A nanobody against a CesT family chaperone

The target is a CesT family type III secretion system chaperone from Arsenophonus nasoniae.

Target sequence: MQELTLFHRCASELLQCLGFNSPAISIEEEIISLLIEQRFHLHLGYLDCESWFMLVDLGKSNHSDNVSLLEYALSQNQLNSKQWQPHIALNEAGHLTCWLKLYYRETNFSLLTESVETLINHAESLLNFPIHSNPL

Starting nanobody, numbered sequentially along the chain: QVQLVESGGGLVQPGGRLRLSCAASGFTSRIFSMQWYRQSPGTERELVAAIFERLGSIDYGDSVKGRFTISRDNAKTTVYLEMNSLKPEDTATYYCSALVNSKTYWGRGTQVTVSS

Computed backbone of the complex, before any changes:
């Protein structure tokens, strides 16, 4: 219970900075989920006593049997110098996901709102990827 | 070219009202959010209001809650700040900003002076 206090505080502060009302978060909740633009399932979640995450779950429908999409997704994981670089992965259910690991010691929530924009942009590029693009 | 152009500033008496406008143009990517910041000489920029178009949400600084209202037109090219019950403490240069493609853009600012 006390180890979730940091997560709930950080998640509530971020949500407030994003202009959401302070939600009533159950003391036992390890994940907070939002639906953005009726298309992005955004999750904020507990990882451990030092870290938390934000994740967009894109489901299976956009990448089934689409090698070009998967190659595109992998190319977005290339090393770069950007402040925020979401990681793109397949989860155990075969869903394409886009995520960032966060740390509770980060107190610059203005910087964290930029990470949300970056995450949604990455997720959007995967959702908008042309189904019939030529393989590379 | 990317531009944010503020207008509507001026001199007003305490208790008065003003409406600021910020016209956005030249953006090729979707705007995630637009904000109003303000700055008095010798201070850091302070968030006044933010509209998160992509999230469908609005946030206000504590000192302006209930007095100021941020809004956007139907074409989503102009953001407004309705300022009511103005106080001398609201005197500042007001800046429009936009977060687009992991970059923050700033306008040049418009002066608001609240003085009797």
């Amino acid at each position: 219970m006390q180890e979730l206090t940091l997560f709930h505080r950080c998640a509530s502060e971020l949500l407030q900075c994003l202009g959401f009302n302070s939600p009533a978060i159950s003391i036992e909740e390890e994940i907070i989920s939002l639906l953005i633009e009726q298309r992005f399932h955004l999750h904020l979640g507990y990882l451990d006593c030092e870290s938390w995450f934000m994740l967009v779950d894109l489901g299976k429908s956009n990448h089934s049997d689409n090698v070009s999409l998967l190659e595109y997704a992998l190319s977005q994981n290339q090393l770069n110098s950007k402040q925020w670089q979401p990681h793109i992965a397949l989860n155990e259910a075969g869903h394409l996901t886009c995520w960032l690991k966060l740390y509770y010691r980060e107190t610059n929530f203005s910087l964290l709102t930029e990470s949300v924009e970056t995450l949604i942009n990455h997720a959007e590029s995967l959702l908008n990827f042309p189904i019939h693009s030529n393989p590379l | 070219q990317v531009q944010l152009v503020e207008s509507g500033g001026g001199l007003v008496q305490p208790g008065g009202r003003l409406r600021l406008s910020c016209a956005a143009s030249g953006f090729t990517s979707r705007i995630f959010s637009m904000q109003w910041y303000r700055q008095s000489p010798g201070t850091e920029r302070e968030l006044v209001a933010a509209i998160f178009e992509r999230l469908g949400s609005i946030d206000y600084g504590d000192s302006v809650k209930g007095r100021f209202t941020i809004s956007r037109d139907n074409a989503k090219t102009t953001v407004y700040l309705e300022m009511n019950s103005l106080k001398p403490e609201d005197t500042a240069t007001y800046y429009c900003s936009a977060l687009v493609n992991s970059k923050t853009y700033w306008g040049r600012g418009t002066q608001v002076t609240v003085s009797s």

The structures and effects described here are computed from a structural model and have not been verified by measurement.

Carrying I58L+L99F, the complex is predicted to be far less stable than with the starting design. The binder's Leu99, in CDR3, lies against the target's helical Glu114 and Glu117, while Ile58, in CDR2, only grazes the target's Gly19. The variant cannot be placed reliably. An aromatic ring may suit the acidic surface poorly, but either mutation could be responsible, and neither is kept.

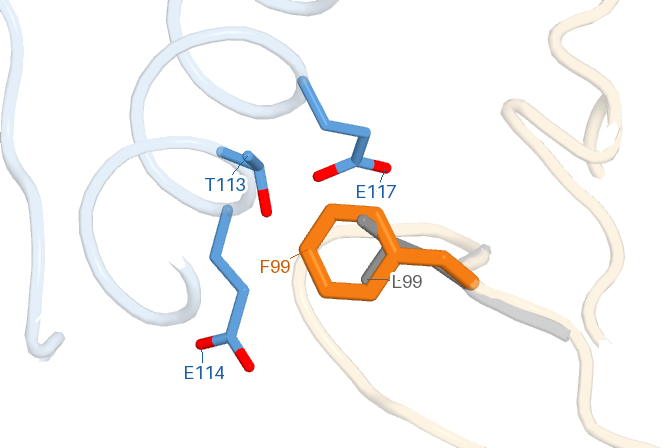
L99F laid onto the earlier design's pose near the target's Thr113, Glu114 and Glu117, with the old side chain gray, the new one orange and target residues blue. These views use one predicted model apiece and draw its polar contacts as dashes; the text counts only contacts that most of the models share.

For L99R+V100A, the predicted change in binding is an increase. Arg99 rests against the target's Glu114 and Glu117, as leucine did, and adds salt bridges to both. Ala100, like valine, hardly meets Glu117. Elsewhere, the binder's Leu55 loses contact with the target's Ile36, and its Ser102 loses a hydrogen bond to Thr118. Charge pairing is a plausible source of the gain, though this design cannot separate the mutations. It becomes the best design so far.

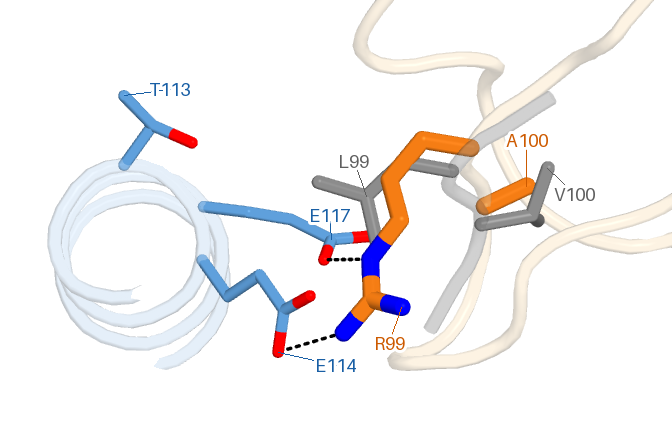
L99R+V100A beside the target's Thr113, Glu114 and Glu117.

The A100M variant's modelled grip on the target is much looser than that of the best design so far. Ala100 only brushes the target's Glu117, and methionine leaves no dependable binding pose. So slight a contact explains little, but a longer side chain might disturb CDR3.

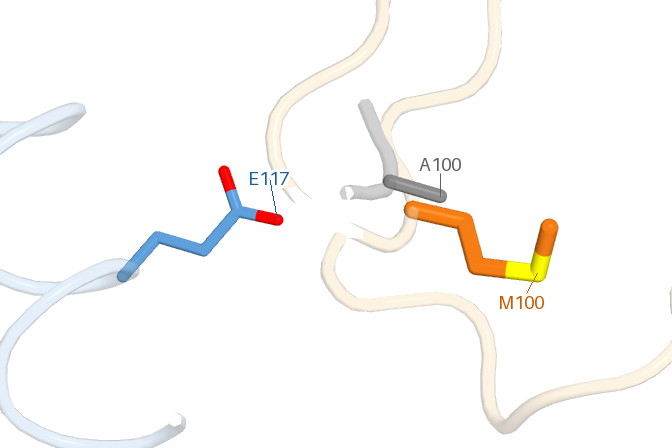
A100M near the target's Glu117.

The expected effect of A100P is that binding gets much weaker. The same marginal contact with the target's Glu117 gives way to an uncertain placement. Proline restricts the backbone and removes its amide hydrogen, which could misalign the neighboring Arg99 and Asn101. Alanine stays.

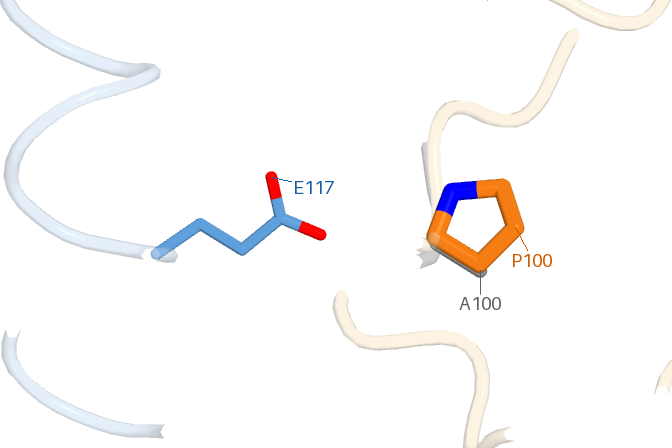
A100P laid onto the earlier design's pose near the target's Glu117.

With R30H+S57W, the computed complex is far less stable. The binder's Arg30, in CDR1, forms salt bridges with the target's Glu37 and Glu124. Its Ser57, in CDR2, hydrogen-bonds to the backbone of the target's Leu18 and sits against Gly19 and Phe20. The variant has no credible pose. Histidine is mostly neutral and tryptophan is bulky, so either could be the cause.

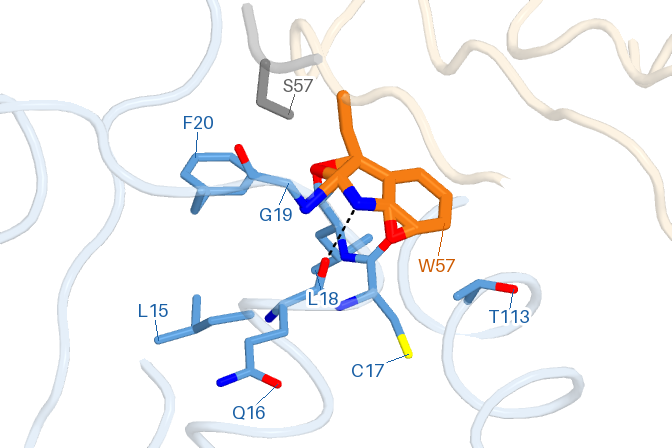
S57W beside the target's stretch from Leu15 to Phe20, and Thr113.

For R99K, the predicted change in binding is a large decrease. Lysine retains the positive charge, yet the model no longer settles on a position for the binder. Arginine's broad guanidinium group can probably span the target's Glu114 and Glu117 in a way that lysine's compact amino group cannot. Charge alone seems insufficient here.

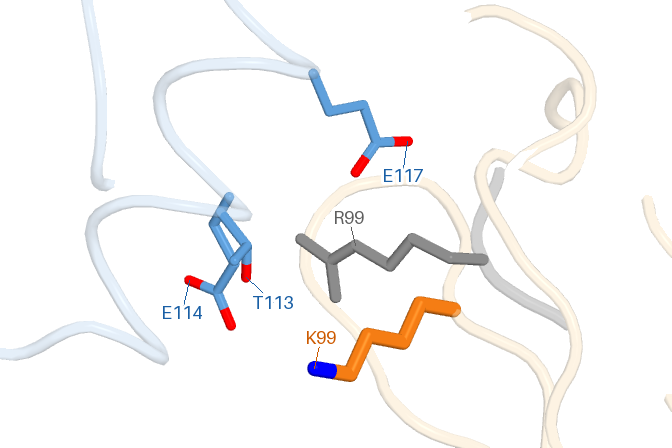
R99K beside the target's Thr113, Glu114 and Glu117.

The S57N variant is predicted to hold the target much more loosely. Serine's hydrogen bond to the target's Leu18 backbone and its fit against Gly19 and Phe20 give way to an unresolved arrangement. Asparagine can also donate hydrogen bonds, but its larger amide may not fit so close to the target's main chain.

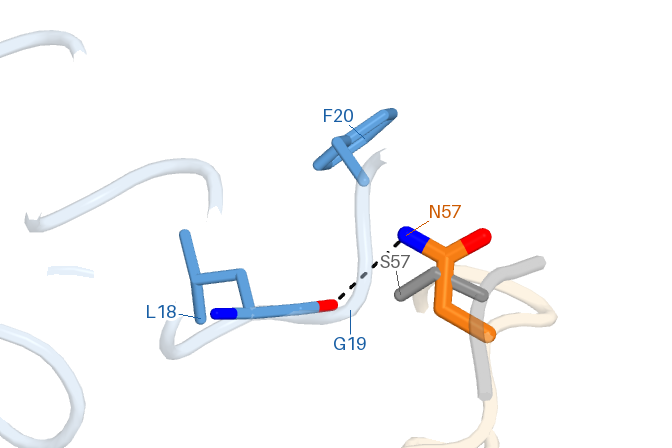
S57N beside the target's Leu18, Gly19 and Phe20.

F32V is expected to make binding much weaker. The binder's Phe32, in CDR1, leans on Val116 and Glu117 of the target helix, and with valine no reliable pose emerges. Valine is also hydrophobic, but it is probably too short to cover the same surface.

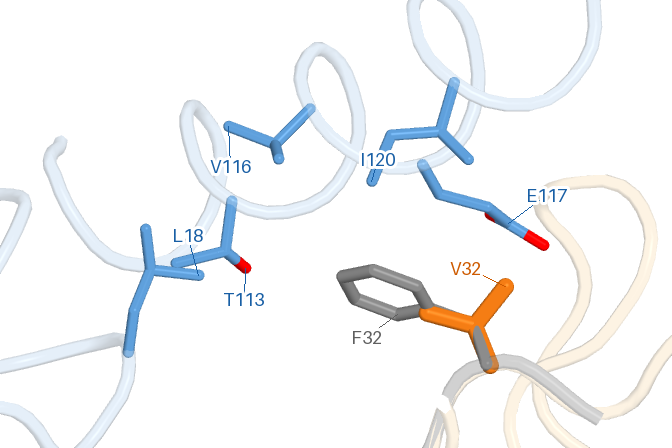
F32V laid onto the earlier design's pose near the target's Leu18, Val116, Glu117 and Ile120.

Carrying R30K+F52I, the complex appears far less stable in the model. Arg30 pairs with the target's Glu37 and Glu124, and Phe52, in CDR2, rests on the target's Leu18. The variant's position is uncertain. Each mutation preserves general character while changing reach and shape, and their effects cannot be told apart.

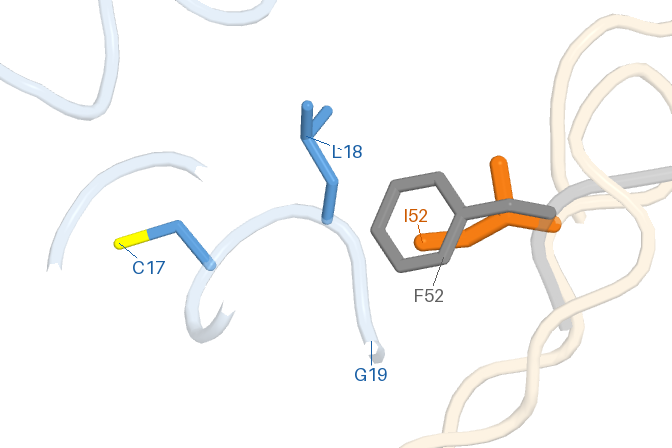
F52I beside the target's Cys17, Leu18 and Gly19.

For R54N, the computed change in binding is a steep decrease. The binder's Arg54, in CDR2, lies along the target's Glu37 and forms salt bridges with it and Glu124. Asparagine, short and neutral, can make no salt bridge, which probably explains why the variant lacks a convincing pose.

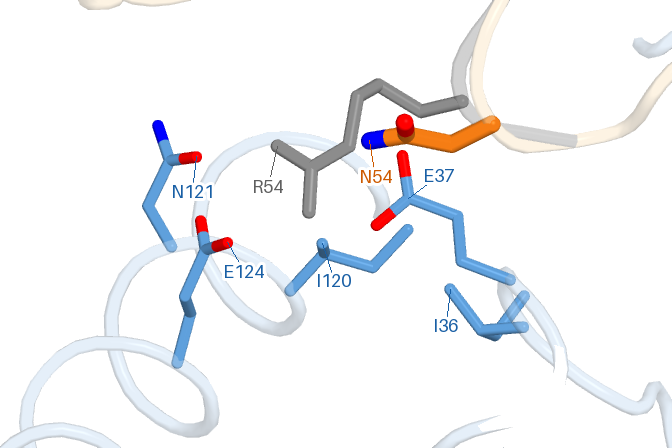
R54N laid onto the earlier design's pose near the target's Ile36, Glu37, Asn121 and Glu124.

The R30Y variant's predicted grip is far looser. Tyrosine cannot replace arginine's ionic links to the target's Glu37 and Glu124, and the binder cannot be placed with confidence. Made alone, this mutation shows that position 30 matters in its own right, presumably through its pairing with these acids.

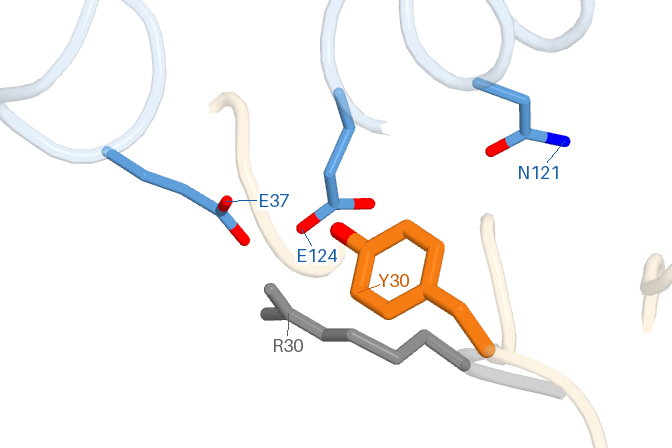
R30Y laid onto the earlier design's pose near the target's Glu37, Asn121 and Glu124.

The expected effect of L55F+S102A is much weaker binding. Leu55, in CDR2, nestles against the target's Leu18 and Phe20, while Ser102, in CDR3, hydrogen-bonds to Glu117 through its backbone. No trustworthy pose results. Alanine could in principle retain a backbone bond, so crowding by phenylalanine is a reasonable suspicion, though neither mutation is isolated.

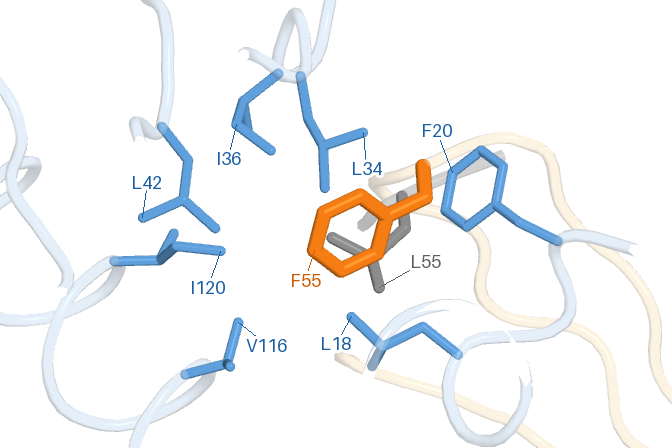
L55F among the target's Leu18, Phe20, Ile36, Val116 and Ile120.

Carrying S57T, the complex is predicted to be more stable. Threonine keeps serine's hydrogen bond to the target's Leu18 backbone and its contact with Gly19 and Phe20, while the binder's Asp59 eases away from Gly19. No new contact accounts for the gain, but the added methyl group may improve the fit or steady the hydroxyl. This becomes the best design so far.

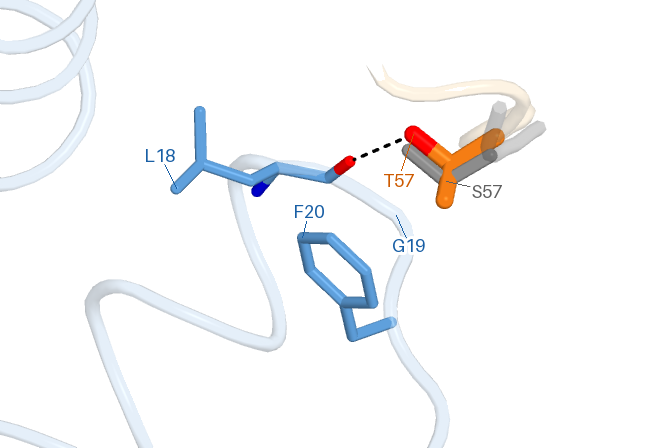
S57T beside the target's Leu18, Gly19 and Phe20.

For T57R+D59P, the predicted change in binding is a large decrease. Arg57 still touches the target's Gly19 and Phe20, but its hydrogen bond goes to the backbone of Gly19 instead of Leu18. Pro59 presses on Leu18 and Gly19, where aspartate only skimmed Gln16, Cys17 and Gly19. The binder's Phe52 loses contact with the target's Cys17. Either mutation may shift CDR2 from its seat, and neither is kept.

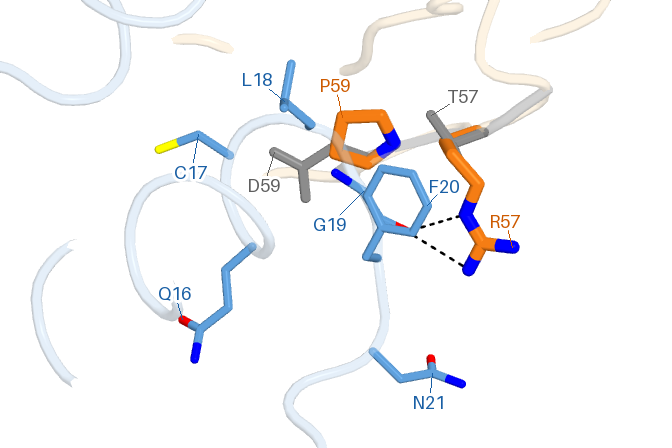
T57R+D59P beside the target's stretch from Gln16 to Asn21.

The N101V variant's modelled hold on the target is much looser. The binder's Asn101, in CDR3, hydrogen-bonds to the target's Glu117 through its backbone, and the valine variant finds no reliable pose. Because valine has the same backbone groups, the effect is probably indirect, with its branched side chain favoring a different loop shape.

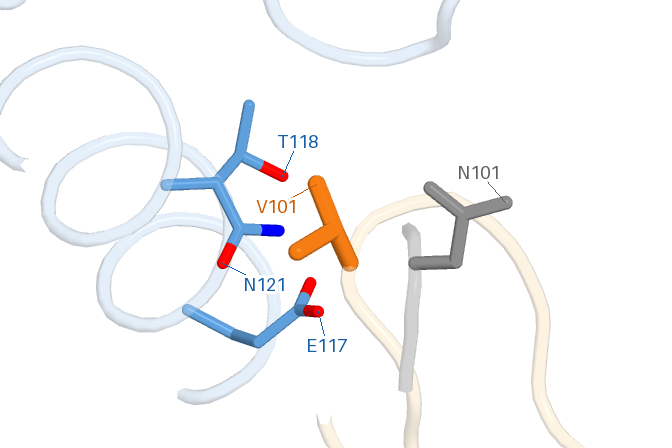
N101V laid onto the earlier design's pose near the target's Glu117, Thr118 and Asn121.

I58T is expected to weaken binding greatly. Both isoleucine and threonine make only glancing contact with the target's Gly19, although the binder's Phe32 loses contact with the target's Val116. The local contacts do not explain the result. Ile58 may help support CDR2 from within the nanobody.

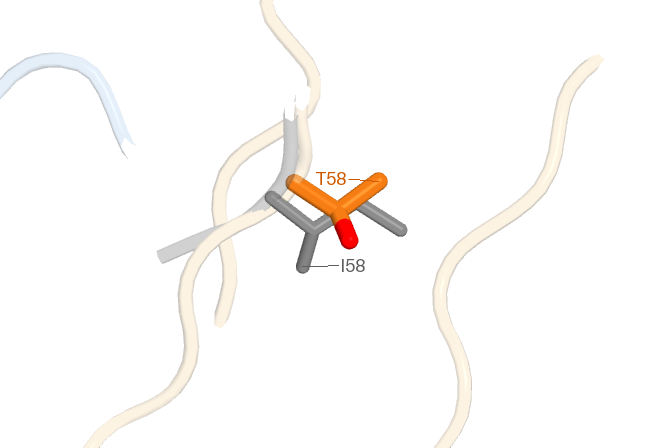
I58T, with no target residue close enough to be drawn.

With S102R, the computed complex is far less stable. Arg102 keeps the backbone bond to the target's Glu117, reaches Lys82, and hydrogen-bonds to Gln85 and Thr118. The binder's Arg54 also gains a hydrogen bond to the target's Asn121. However, Phe32 loses contact with Val116, and Arg99 no longer lies closely against Glu117. These losses, perhaps with repulsion from Lys82, seem to outweigh the added bonds.

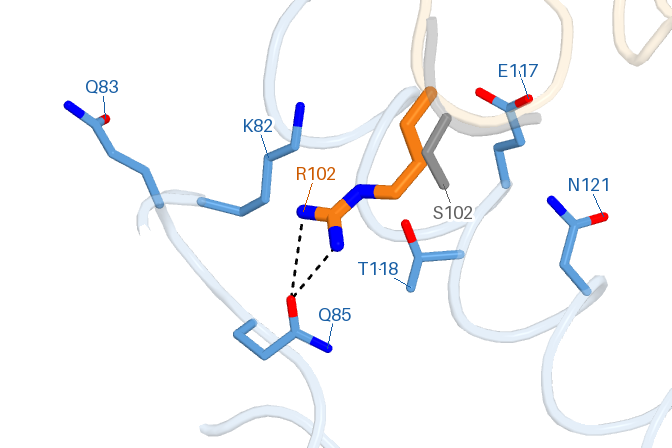
S102R near the target's Lys82, Gln85, Glu117 and Thr118.

For A100V, which restores the starting residue, the predicted change in binding is a large decrease. Valine, like alanine, scarcely reaches the target's Glu117. The binder's Ser102 regains its hydrogen bond to Thr118, but Phe32 loses contact with Val116. Alanine therefore matters in this background despite its slight contact, possibly because its small size lets CDR3 and Phe32 settle against the helix.

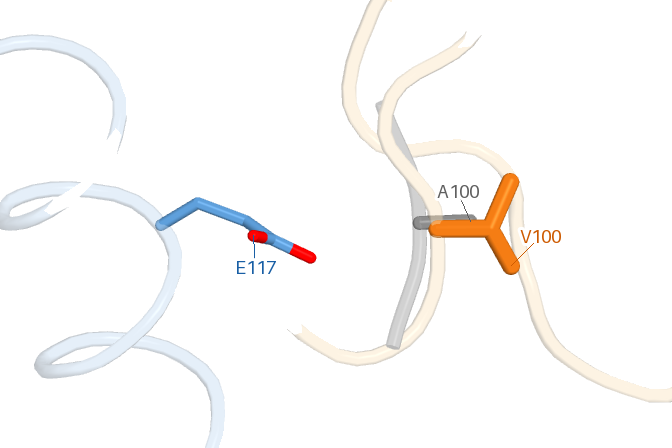
A100V near the target's Glu117.

The best design overall carries S57T+L99R+V100A. It is predicted to bind far better than the starting design, with moderate confidence in the modelled interface.

Final sequence: QVQLVESGGGLVQPGGRLRLSCAASGFTSRIFSMQWYRQSPGTERELVAAIFERLGTIDYGDSVKGRFTISRDNAKTTVYLEMNSLKPEDTATYYCSARANSKTYWGRGTQVTVSS

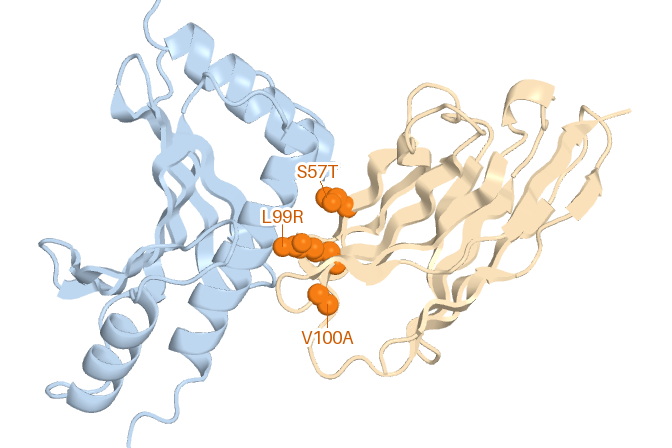
The whole final complex, with the target pale blue, the binder pale orange and the side chains that differ from the start as orange spheres.

The predictions favor a binder that meets the target's acidic patches with arginine: Arg99 against Glu114 and Glu117, Arg54 against Glu37 and Glu124, and Arg30 against Glu37. They also favor hydrophobic side chains of fitting shape, with Phe32 on Val116 and Glu117, Phe52 on Cys17 and Leu18, and Leu55 on Leu18, Phe20 and Ile36, although the last two binder positions are changed only alongside others. Binder position 57 does best with a small hydroxyl side chain, preferably threonine, bonded to the target's Leu18 backbone. Asn101 and Ser102 present their backbones to the target's Glu117, and Ala100 and Ile58 are worth keeping although they hardly touch the target.

The predictions disfavor lysine in place of the binder's Arg99, neutral residues at 30 or 54, a short side chain at 32, anything larger than threonine at 57 or alanine at 100, and valine at 101. They also warn against new peripheral bonds, such as those of Arg102, that come at the cost of close contact with the target's Val116 and Glu117.